Designing a minibinder against a PNKP phosphatase domain protein

The target, a polynucleotide kinase PNKP phosphatase domain-containing protein: MLDVGHSEVRNVIFDLDGTLALCDHRRHHVEGDVKNWDAFFAECDRDTVNEPIARLFRFYRDSPLHRVWILSGRSGTEETHYKTVSWLVGNDLTPVSFGMRDIPVNEAAQRVSLRQYGDRRPDVEVKLEMIRQHGLTPENTEIVFDDRNCMVNAWRLWGFQCCQVAEGDF

The starting minibinder, 80 residues long: SKEEIFDEVFSELEKYFEKYGLSEALEVAKSAKELGADNETEQFKLVFKSLMILHVDKKMSKEDAEELVKKINEKFAELD

In silico complex, binder last:
Amino acid sequence: MLDVGHSEVRNVIFDLDGTLALCDHRRHHVEGDVKNWDAFFAECDRDTVNEPIARLFRFYRDSPLHRVWILSGRSGTEETHYKTVSWLVGNDLTPVSFGMRDIPVNEAAQRVSLRQYGDRRPDVEVKLEMIRQHGLTPENTEIVFDDRNCMVNAWRLWGFQCCQVAEGDF
Amino acid sequence: SKEEIFDEVFSELEKYFEKYGLSEALEVAKSAKELGADNETEQFKLVFKSLMILHVDKKMSKEDAEELVKKINEKFAELD
């Protein structure tokens, strides 16, 4: 029996902060009773790569059976967006490899979703909107990598297989 | 020449950076012209970065995105 879609590419979703990017150096801004999320996000260009998770990202990116996505709730400012994209490009963490000129460059841009300007909704609401916009479902997604307890709980409640990569109670 | 092709690609990107008000990205595109195209891989990295910024910051209209990609792909086909 033929499948009308012809493709059974499975999606793999990566969170950014605490998952692909190590943000320990900036956690102090949000660990206390008074949280400074603006400062937390403004320092994201100094993150180091979480290499074990980055290797998984690149493995799935280069797999013909998979498609990788980065969905992040980082603050919606021009500075944060620019810093985030620059960091991804500089560390070879784009959803499409640079080694092949024939790859549709527009598809890589579409697979990175960041919080829009002025959006202060909880991460759960932002990421729910993102997966709906991109048609990402538990049935077409192999696994999600995330670290925040509230997000991990939400992914699992929605039916996704979720791997919690590190403690993310902040 | 490769330099002319990348200059034209970055000139196209500049038009969209101006249209969508992306000031940091615009300055990067302008400086890429000044540095020249000594490394094809680095120039492709700058193109990827530019397209990602256009997507995540202002979300290009479908029509603009299709036209930009078409123009860029046509120019890169000349690199052979």

The target site combines a helix bearing E78, H81, Y82, V85 and V89 with a loop running through F98, M100, R101 and I103 toward V105. All structures and effects here come from computation, not experiment. Each round mutates the incumbent, the best design so far.

Would F to N at position 48 mature affinity? No, predicted affinity erodes sharply. In the binder's third helix, F48 rests against target V96, F98, V105 and A108, whereas the variant cannot be placed reliably. A small polar amide probably suits this greasy patch poorly.

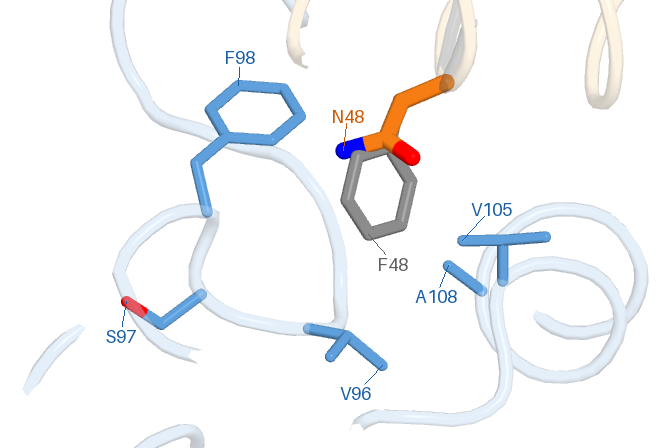
F to N at position 48, overlaid on the earlier pose, with the old side chain gray, the new one orange and target V96, F98, V105 and A108 blue. In every panel, a dashed line is a polar contact in that particular model; a bond that most other predictions lack is treated as absent in the text.

Does L to F at position 79 make the binder less effective? No, it is predicted to bind about equally well, and the incumbent stays. Leucine only grazes target R101, and the ring's fuller contact brings no evident benefit.

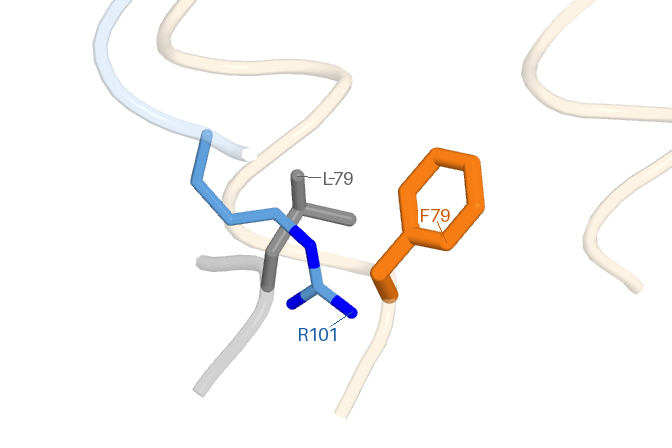
L to F at position 79, beside target R101.

Does K to A at position 49 make the association less stable? No, the modelled association is more stable, and the mutation is kept. Lysine hydrogen-bonds to target Y82 and S86 and touches V85 and V89, while alanine retains only V89. The binder shifts, bringing its L22 and the backbone of its E24 against target E78, so removing the long side chain may allow a better overall fit.

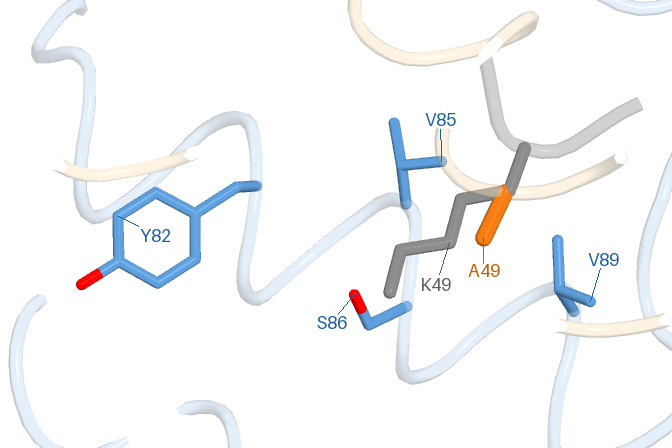
K to A at position 49, with target Y82, V85, S86 and V89.

Is D to F at position 80 a gain, a loss or neutral for binding? It is a predicted loss. The binder's terminal aspartate forms a salt bridge with target R101. Phenylalanine lies against that arginine but apparently cannot make up for the lost charge pairing.

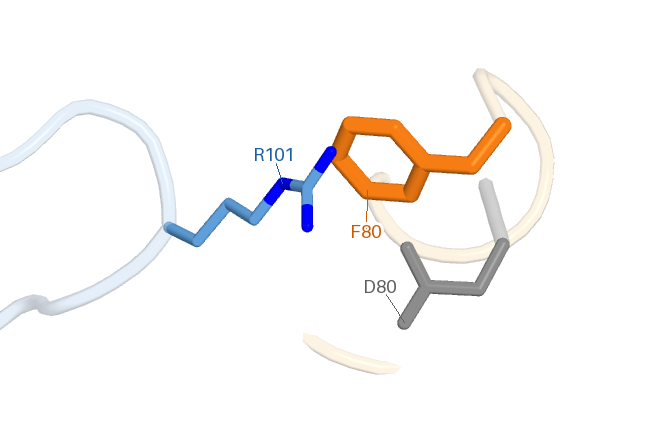
D to F at position 80, beside target R101.

Would K to V at position 45 with F to I at position 48 mature affinity? No, computed affinity falls steeply. In the incumbent, K45 brushes target V89, G90 and F98, while F48 nestles among V89, T94, F98, I103 and V105. The variant has no dependable binding position, and neither mutation can be blamed alone.

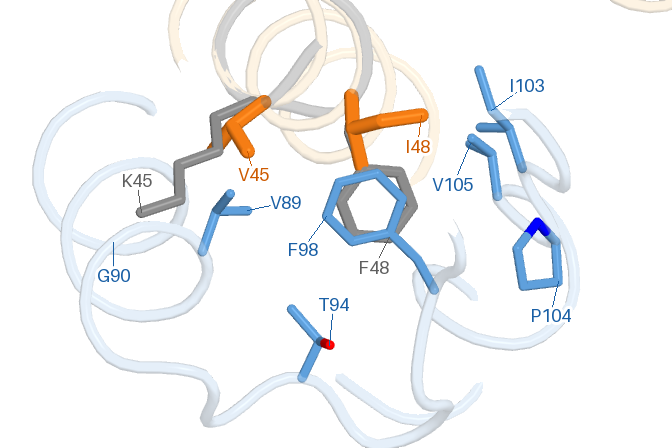
K to V at position 45 and F to I at position 48, overlaid on the earlier pose near target V89, F98, I103 and V105.

Do V to A at position 28, F to V at position 44 and F to Y at position 48 make the binder less effective? No, predicted binding is about the same, so the incumbent stands. The smaller residues at 28 and 44 still reach target Y82 and M100, respectively. Tyrosine keeps target F98 and I103, loses V89, T94 and V105, and hydrogen-bonds to the G99 backbone, so gains and losses may cancel.

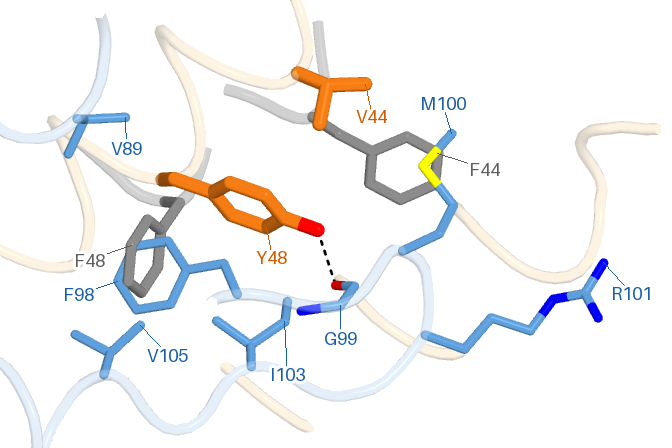
F to Y at position 48 and F to V at position 44, with target F98, G99, M100 and I103.

Does L to E at position 79 destabilize the association? Yes, it is predicted to be less stable. Glutamate replaces leucine's packing against target R101 with a salt bridge, but binder F76 loses target I103 and binder V56 loses target V85. The new charge pair may be worth less than that packing.

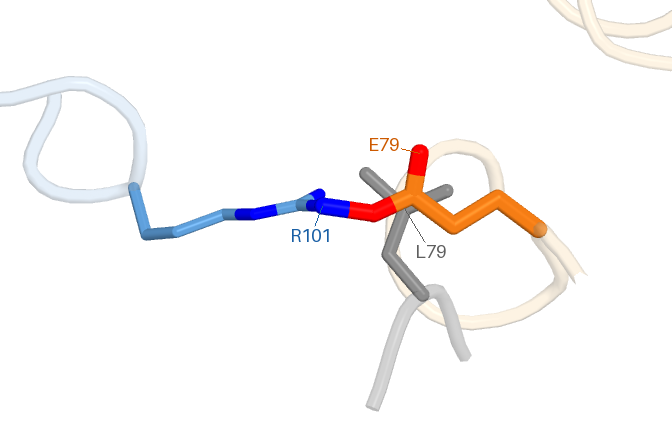
L to E at position 79, beside target R101.

Is L to Q at position 22 with E to W at position 40 a gain, a loss or neutral? It is a large predicted loss. Binder L22 and E40 lie against target E78 and M100, respectively, but the variant yields no convincing complex. Either mutation, or both, could be responsible.

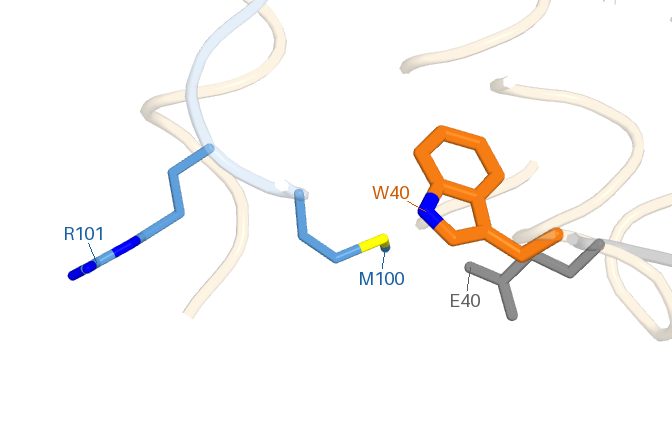
E to W at position 40, with target M100 and R101.

Would S to T at position 23 with F to N at position 44 mature affinity? No, expected affinity drops greatly. In the incumbent, the S23 backbone hydrogen-bonds to target E78 and F44 leans on target M100. The variant's placement is uncertain. Losing a hydrophobic partner for methionine is a plausible cause, though the mutations are not tested separately.

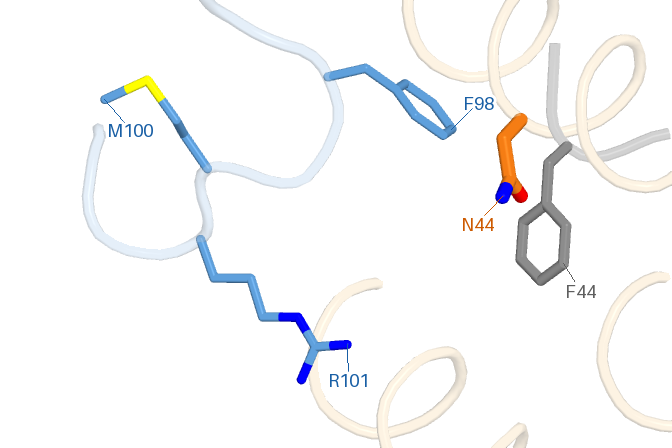
F to N at position 44, with target F98, M100 and R101.

Do D to L at position 57 and L to E at position 79 make the binder less effective? Yes, predicted binding weakens. Position 57 trades hydrogen bonds to target H81 and Y117 for packing against E78 and H81, while position 79 loses steady contact with the target. The glutamate is already unfavorable alone, so the new leucine's share is unclear.

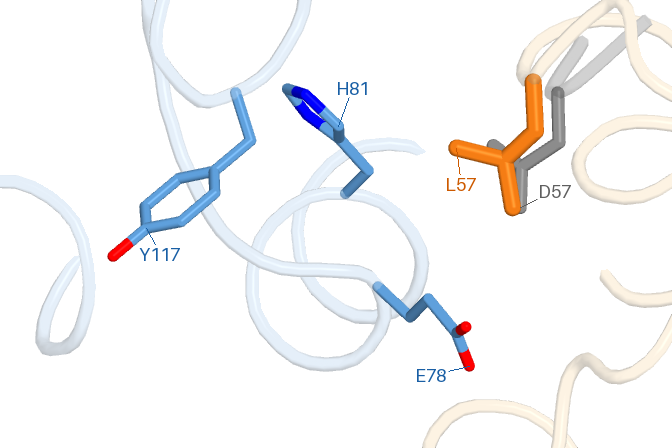
D to L at position 57, with target E78, H81 and Y117.

Do I to V at position 53, K to T at position 62 and N to Q at position 73 destabilize the association? No, computed stability rises, and all three are carried forward. Position 53 keeps target Y82 and exchanges V85 for H81, while position 62 has no lasting contact before or after. Position 73, previously unengaged, now hydrogen-bonds to the target's R101 backbone and touches I103. Glutamine's extra reach may help, but its effect is not isolated.

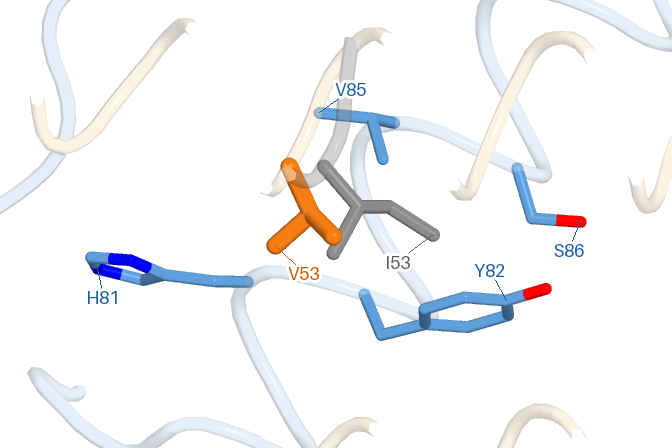
I to V at position 53, with target H81, Y82, V85 and S86.

Is D to K at position 57 a gain, a loss or neutral? It is a heavy loss in predicted binding. Lysine reaches target H81 and the G76 backbone but gives up aspartate's hydrogen bond to Y117, and binder Q73 loses its bond to target R101. A short acidic side chain seems to fit this binder loop better.

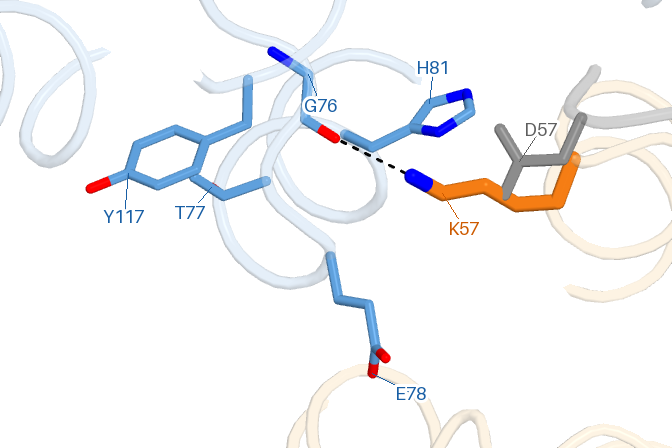
D to K at position 57, with target G76, H81 and Y117.

Would V to M at position 28 mature affinity? Yes, predicted affinity improves, and the variant becomes the incumbent. Methionine preserves valine's contacts with target E79 and Y82 and extends to K83, while binder A25 meets target E78. The longer, flexible side chain probably covers the target helix more fully.

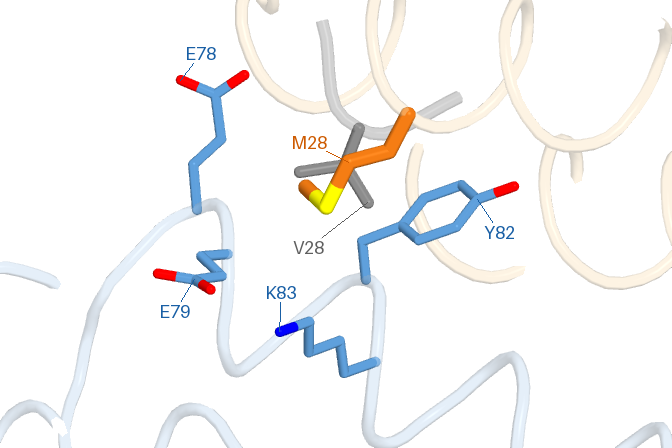
V to M at position 28, with target E78, E79, Y82 and K83.

Do F to I at position 48 and H to S at position 55 make the binder less effective? No, it is predicted to bind better, and both are kept. Isoleucine maintains the contacts with target V89, F98 and I103, so a ring appears unnecessary in this setting. Serine only skims target V105 and N106, where histidine sits closely, and binder F44 gains target F98 and G99. Smaller side chains may let the helix settle, but the credit belongs to the pair.

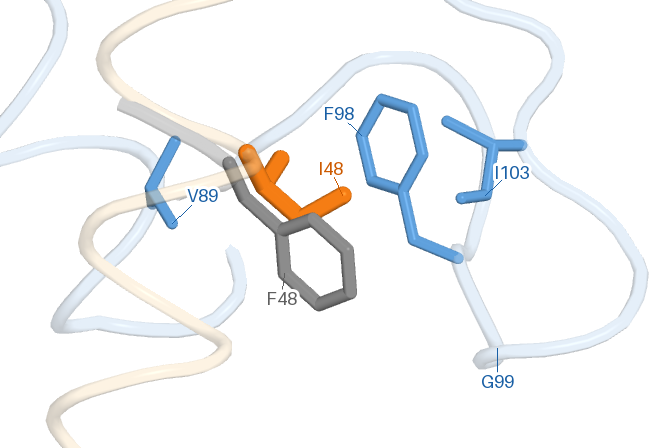
F to I at position 48, with target V89, F98, G99 and I103.

Does E to Q at position 24 make the association less stable? No, modelled stability is about the same, and the incumbent remains. Glutamine removes a negative charge near target E78 while keeping the packing and backbone hydrogen bond there, which suggests that the repulsion costs little.

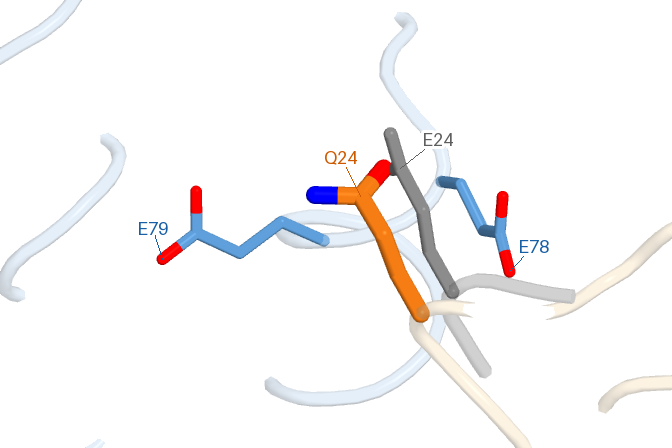
E to Q at position 24, with target E78 and E79.

The best design carries M28, I48, A49, V53, S55, T62 and Q73, and is predicted to bind far better than the start: SKEEIFDEVFSELEKYFEKYGLSEALEMAKSAKELGADNETEQFKLVIASLMVLSVDKKMSTEDAEELVKKIQEKFAELD

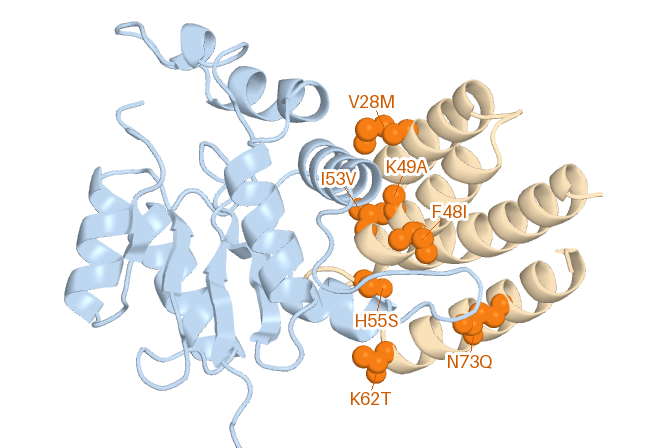
The final complex, with the target pale blue, the binder pale orange and side chains that differ from the start as orange spheres.

For this target, the predictions favor a hydrophobic face on the binder's third helix: F44 against target F98 and M100, a sizeable residue such as I48 against V89, F98 and I103, and M52 and V53 around V85. Binder position 49 does better small, while position 28 benefits from a long nonpolar side chain reaching target Y82 and K83.

Around this core, the favored design makes polar contacts. The backbone of binder residues 23 to 25 bonds to target E78, binder Q73 and D80 engage target R101, and binder D57 bonds to the target's L114 backbone. The predictions argue against asparagine at binder position 48 and possibly 44, lysine at 49 or 57, glutamate at 79 and phenylalanine at 80. An added salt bridge or hydrogen bond should be weighed against the contacts it displaces.